How does a small protein cover a greasy patch that has charges around its edge? The target, a DsrE family protein from Halomonas, poses this problem with a largely helical site where alanines, methionines and aromatic rings lie beside acidic side chains and an arginine. The binder is a 64-residue minibinder that meets it with two helices.

Target sequence: MVDDVSRLITLSRAPYDSNTLREGLDVALVAAAFGEPVTLLFQGQGVLALVKDQAAGAPGQKAVHPILAMLEMYDIDELLVAEESLLRLGLAAEQLIPAAQVISNAELAALYRGGRDILHF

Starting binder: SRELRRILEALIEEAMRGRARRIDKKLVARGFSEEERARIVEGLLEHLRPVLYKAKERVLEAAQ

This is the structural model for those sequences.
Amino acid sequence: MVDDVSRLITLSRAPYDSNTLREGLDVALVAAAFGEPVTLLFQGQGVLALVKDQAAGAPGQKAVHPILAMLEMYDIDELLVAEESLLRLGLAAEQLIPAAQVISNAELAALYRGGRDILHF
Amino acid sequence: SRELRRILEALIEEAMRGRARRIDKKLVARGFSEEERARIVEGLLEHLRPVLYKAKERVLEAAQ
Repeated sequence: MVDDVSRLITLSRAPYDSNTLREGLDVALVAAAFGEPVTLLFQGQGVLALVKDQAAGAPGQKAVHPILAMLEMYDIDELLVAEESLLRLGLAAEQLIPAAQVISNAELAALYRGGRDILHF
Repeated sequence: SRELRRILEALIEEAMRGRARRIDKKLVARGFSEEERARIVEGLLEHLRPVLYKAKERVLEAAQ
């Protein structure tokens, strides 16, 4: 389809620090349930949600990992990661789950120029 | 209003049925048994339902 531009949802908060990342993922699930194409962009400490072999969060917090395992079932398969955020955290791309797609600063700028509706979390 | 609430709940349940069908098709392609597919679909939808119903309440509140 010509105008099949996905909604961009950015996720910038650490999964263990607050429920904000979970709230952003829930918004993504609502959009996907009603057939809207969704792209997730992980920036800043949000990248930590995609590190391999994560355990559940601190006691009393809801686990983030089960939602990530569900995303494919909801046709959310664009899981983008800002390269600069990896570098600032000292992480290598190999430490992320295979579904993560690392993008350069140039690709990030192009993504923002693409005219998408953007929601920041 | 009761009418807006009814409409939103019907839309939510229709969306959930459609998602159930899409998930089941993916699981068939992956070779899951009928019993496994039913269990997995039910679990995913039980996670989704409260998310959608929370969104409904926000819409109803905004309509006041």

All structures and binding changes here are computed rather than measured, and reflect how a predictive model rates each variant's interface.

At the start, the binder's first helix offers R19, R22 and K26 to target D75, and R30 to target E72. Its second helix lays L44, L48 and L52 across the nonpolar patch. Each variant is made from and compared with the reference, the best design so far.

The first variant combines I23T and K26T in the first helix, and it ranks far worse. Both original residues lean on target M73, and K26 also forms a salt bridge with target D75. Short threonines may fail to reach these partners, but the variant cannot be placed reliably, and neither swap can be singled out.

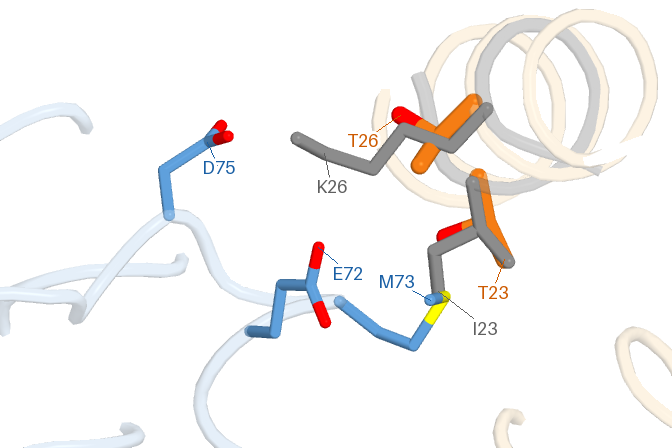
I23T and K26T are laid onto the reference pose near target E72, M73 and D75, with old side chains gray, new ones orange and target residues blue. Each close-up shows one of several predicted models, with close polar atoms joined by dashes; the text follows the consensus of the predictions, so the two can differ.

L52M, in the second helix, ranks about the same. Leucine covers target V30 and A33; methionine keeps both and reaches F34, while binder H47 loses target M70. The position seems to accept either nonpolar shape, and the reference keeps leucine.

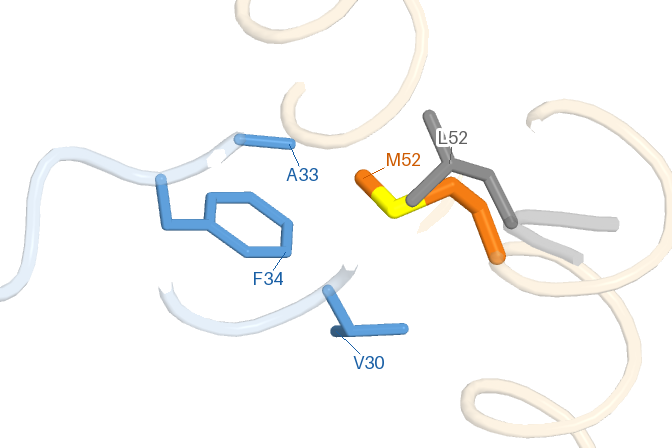
L52M is shown with target V30, A33 and F34.

Pairing L45M with V51I, also in the second helix, gives a better predicted binder. L45 has no stable target partner, whereas methionine grazes target Y74. Isoleucine rests against target D26, as valine does. Slightly fuller packing could explain the result, though either swap might be responsible. Both enter the reference.

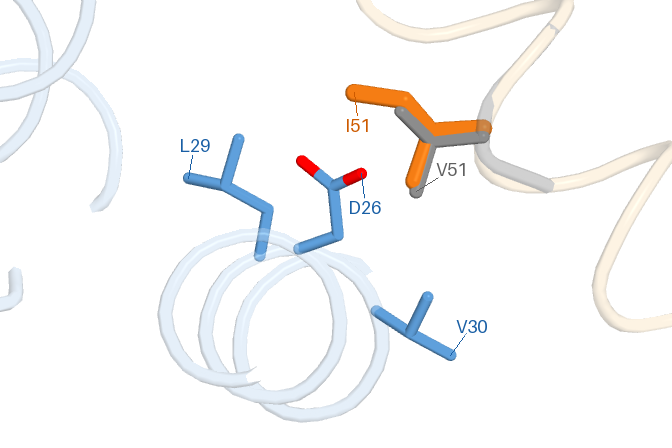
V51I is shown with target D26, L29 and V30.

L11E with K26F brings a large predicted loss. Binder L11 only brushes target F34, and glutamate would put a charge near that ring. Phenylalanine at 26 cannot replace lysine's salt bridge to target D75. Either could hurt, and no dependable pose emerges to separate them.

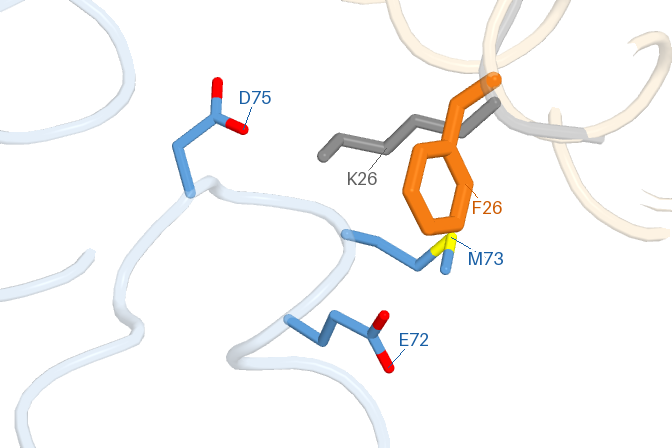
K26F is laid onto the reference pose beside target E72, M73 and D75.

The variant carrying R19Q and L44S ranks far worse. Binder R19 hydrogen-bonds to the backbone of target A32 and M73 and pairs with D75; glutamine merely lies against A33 and Y74. At binder position 44, serine hydrogen-bonds to target Y74 but gives up leucine's cover of M70 and M73. Both helices thus lose interactions, and new ones from binder R22 and I23 apparently do not compensate.

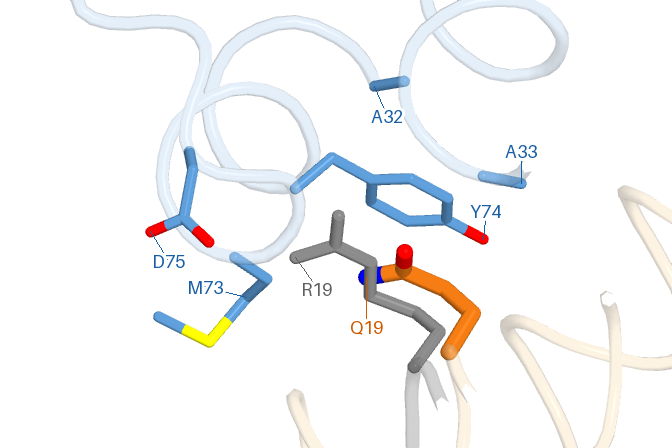
R19Q appears among target A32, A33, M73, Y74 and D75.

L11W alone makes a poorer predicted binder. Tryptophan, like leucine, only skims target F34, so the larger ring adds no contact. The contacts do not explain the decline.

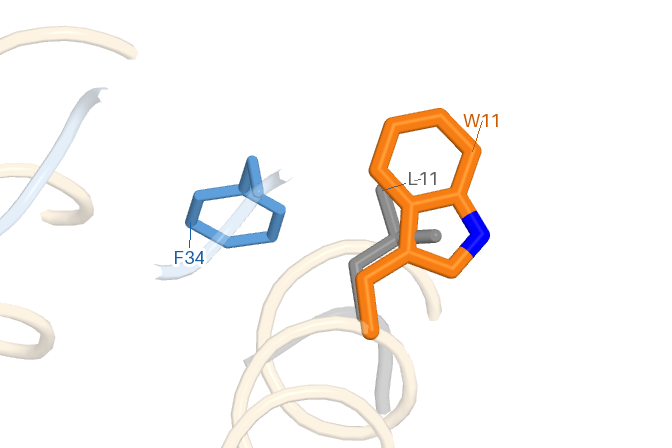
L11W is shown beside target F34.

Swapping R19E and K26M together causes a large predicted loss, with no trustworthy placement of the binder. Both original residues form salt bridges with target D75. The variant removes their positive charges and puts a carboxylate near that acid, so repulsion may compound the missing attraction.

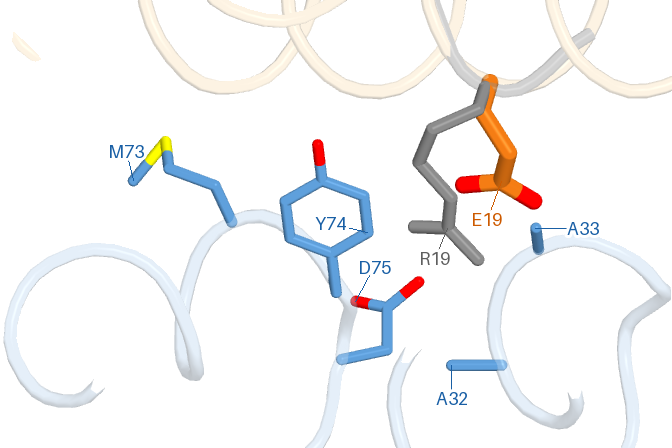
R19E is laid onto the reference pose among target A32, A33, M73, Y74 and D75.

K26F by itself ranks far worse, again without a reliable pose. This swap therefore does damage even without L11E. Lysine probably suits the spot because its hydrocarbon stem lies along target M73 while its charged tip meets D75, a combination that a rigid, neutral ring cannot offer.

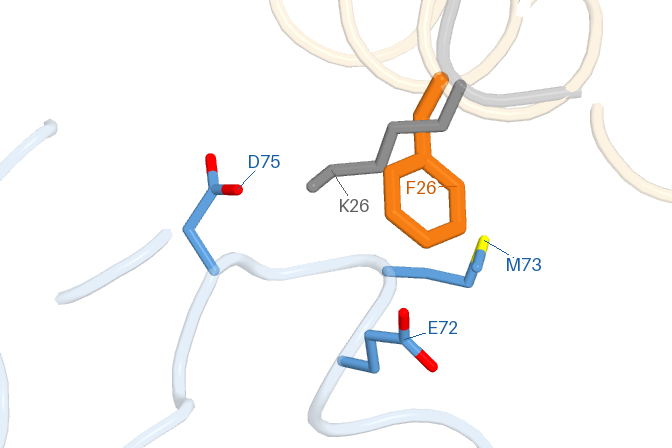
K26F is overlaid on the reference pose with target E72, M73 and D75.

R22Y on the binder yields a much poorer predicted binder. The salt bridge to target D75 gives way to a hydrogen bond and packing against the same residue. Binder I23 and K26 gain contacts, but R19 loses its hydrogen bond to the backbone of target M73. The missing charge may matter, or the ring may disturb its neighbors.

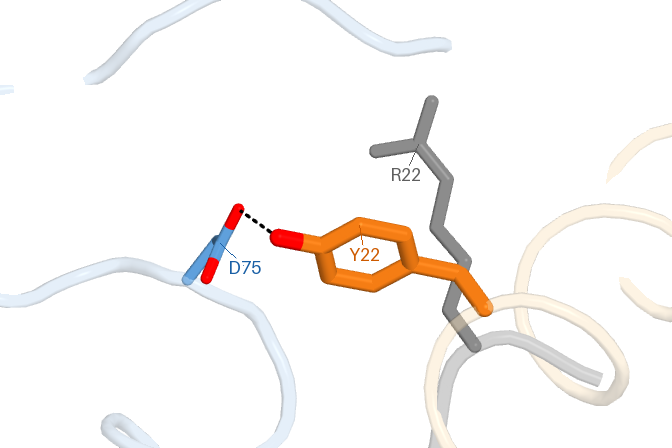
Binder swap R22Y is shown with target D75.

L44A together with the reversal I51V produces a large predicted loss. Alanine hardly reaches target M73 and Y74 and leaves M70 altogether, and binder K26 also slips off M73. Valine still meets target D26. As in the variant containing L44S, shortening residue 44 looks the likely problem, although it is not tested alone.

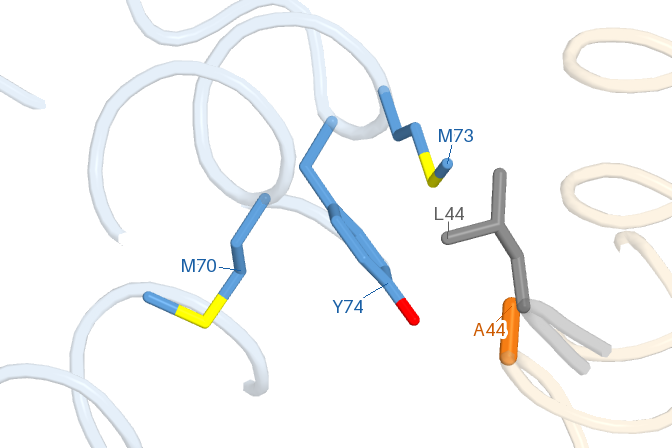
L44A is shown with target M70, M73 and Y74.

With H47Y in the second helix, the design ranks better. Histidine touches target M70, whereas tyrosine lies against target I67 and the target's own R22, to which it also hydrogen-bonds. Binder R19, L27 and L44 gain packing with target D75, M73 and Y74 respectively, while binder L48 loses target A33. The larger ring may help seat both helices. Y47 joins the reference.

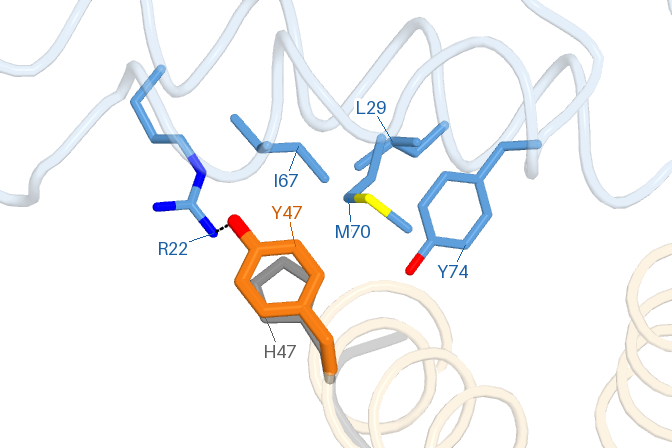
H47Y appears among target R22, L29, I67, M70 and Y74.

I23E plus Y47F is a far poorer predicted binder, and its placement is uncertain. Phenylalanine lacks the hydroxyl for hydrogen bonding to target R22, and glutamate puts a charge where isoleucine covers target M73. Burying a carboxylate is generally costly, but this pair alone cannot assign the blame.

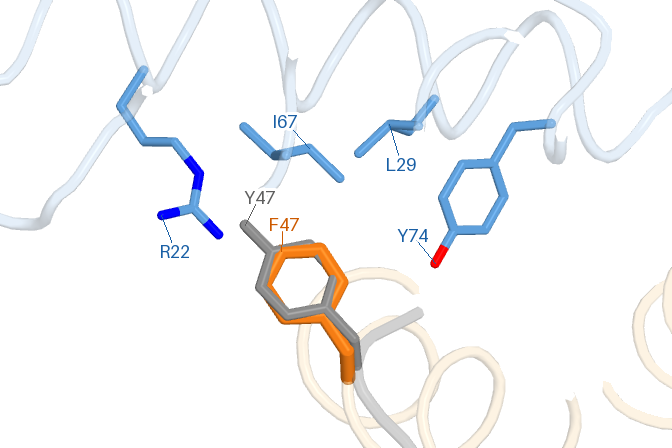
Y47F is laid onto the reference pose near target R22, L29, I67 and Y74.

Combining I12N and Y47N ranks far worse and gives no convincing pose. Binder I12 lightly touches target F34, while Y47 spans target R22 and I67. A small polar amide probably cannot fill the ring's place, and asparagine at 12 may also weaken the first helix.

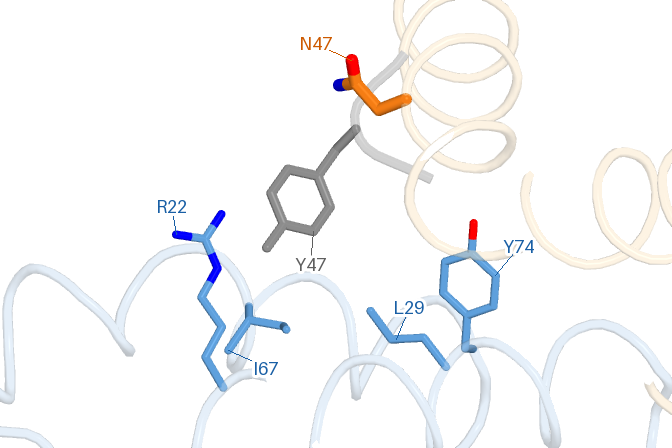
Y47N is shown with target R22, L29, I67 and Y74.

R19M with Y47F delivers a predicted gain. Methionine gives up arginine's backbone hydrogen bonds and salt bridge, settling against target A32 and Y74. Phenylalanine leaves target R22 and nestles among I67, M70 and Y74, and binder I23 now reaches Y74 too. Nonpolar enclosure of that target tyrosine plausibly outweighs the lost polar bonds, though the credit belongs to the pair. The result also casts suspicion on I23E in the earlier F47 variant. Both swaps are carried forward.

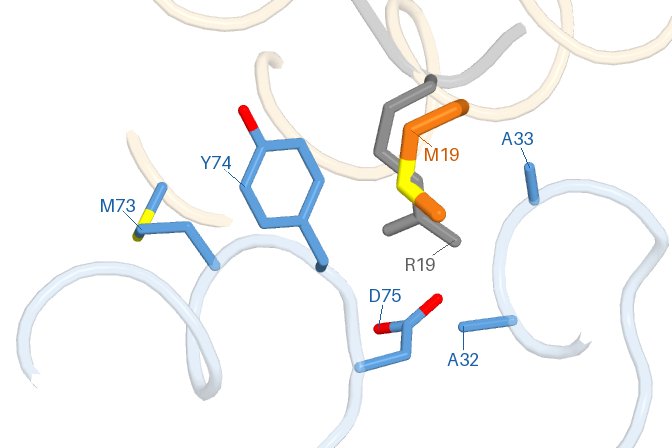
R19M appears among target A32, A33, M73, Y74 and D75.

The binder swap R22N leaves the ranking essentially unchanged and is not kept. Asparagine replaces the salt bridge to target D75 with a hydrogen bond, so the charge seems dispensable in this reference. Since tyrosine also hydrogen-bonds there, its poor showing may reflect its bulk or the different neighbors in that earlier design.

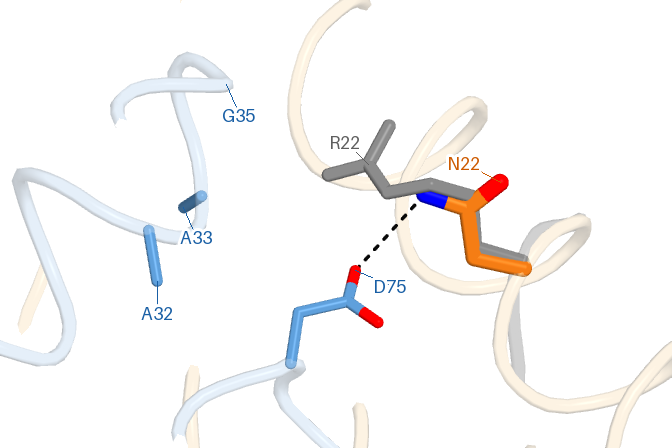
Binder swap R22N is shown with target A32, A33, G35 and D75.

V41T with I51V gives no clear predicted gain or loss, and the reference stands. Neither residue at 41, in the second helix, has a stable target contact. Valine at 51 keeps target D26 and adds L29. This tolerance supports the reading that L44A drives the earlier loss when paired with I51V.

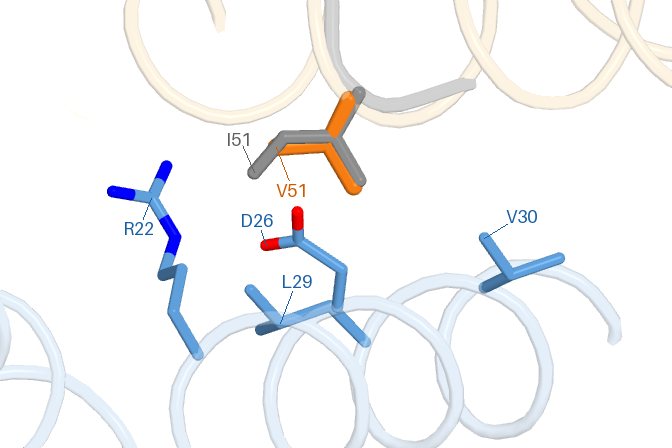
I51V is shown with target R22, D26, L29 and V30.

L52R makes a much poorer predicted binder, for which no pose is dependable. Leucine sits on target V30 and A33, whose side chains offer nothing to a charged group. Because methionine is tolerated here, charge is a likelier cause than the loss of leucine's exact shape.

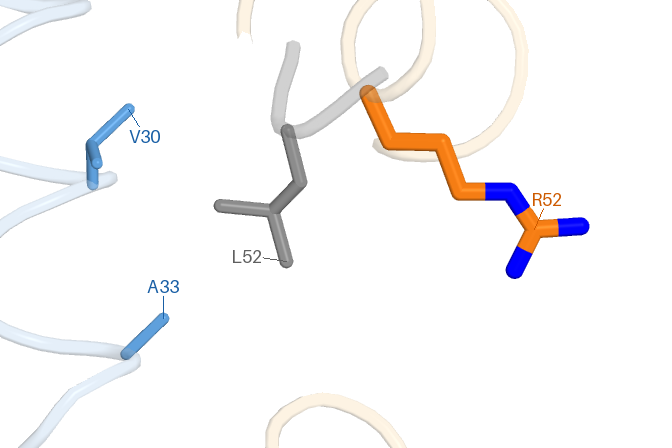
L52R is laid onto the reference pose beside target V30 and A33.

I12V ranks about level with the reference and is not adopted. Valine brushes target F34 just as isoleucine does. Binder A15 and R22 pick up contacts with target A33, without evident benefit.

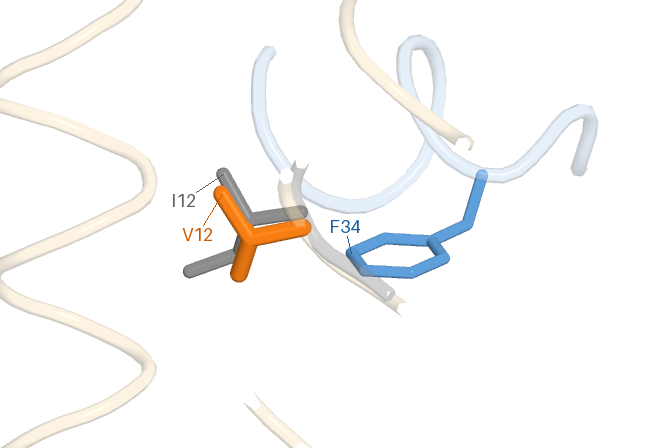
I12V is shown beside target F34.

The best design overall carries R19M, L45M, H47F and V51I. It is a far better predicted binder than the start, and its interface is modelled with confidence.

Final binder: SRELRRILEALIEEAMRGMARRIDKKLVARGFSEEERARIVEGLMEFLRPILYKAKERVLEAAQ

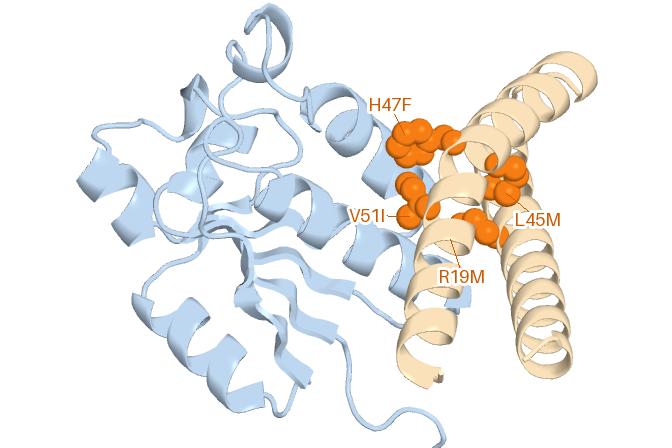
The final complex shows the target in pale blue and the binder in pale orange, with side chains that differ from the start as orange spheres.

For this target, the predictions favor a nonpolar core around its M70, M73 and Y74. The binder supplies it with M19, I23, L27, L44 and L48, together with an aromatic ring at 47. Binder I51 meets target D26, and valine appears to serve there too. Leucine or methionine at 52 covers target V30 and A33, while binder A15 and A55 rest on target F34 and V30.

At the acidic rim, the favored design pairs binder K26 with target D75 and binder R30 with target E72, although R30 is never varied. Binder position 22 accepts arginine or asparagine as a partner for D75. The predictions disfavor phenylalanine at 26, tyrosine at 22, tryptophan at 11 and arginine at 52. Less certainly, because the evidence comes from paired swaps, they also argue against acids at 19 or 23 and small side chains at 44 or 47.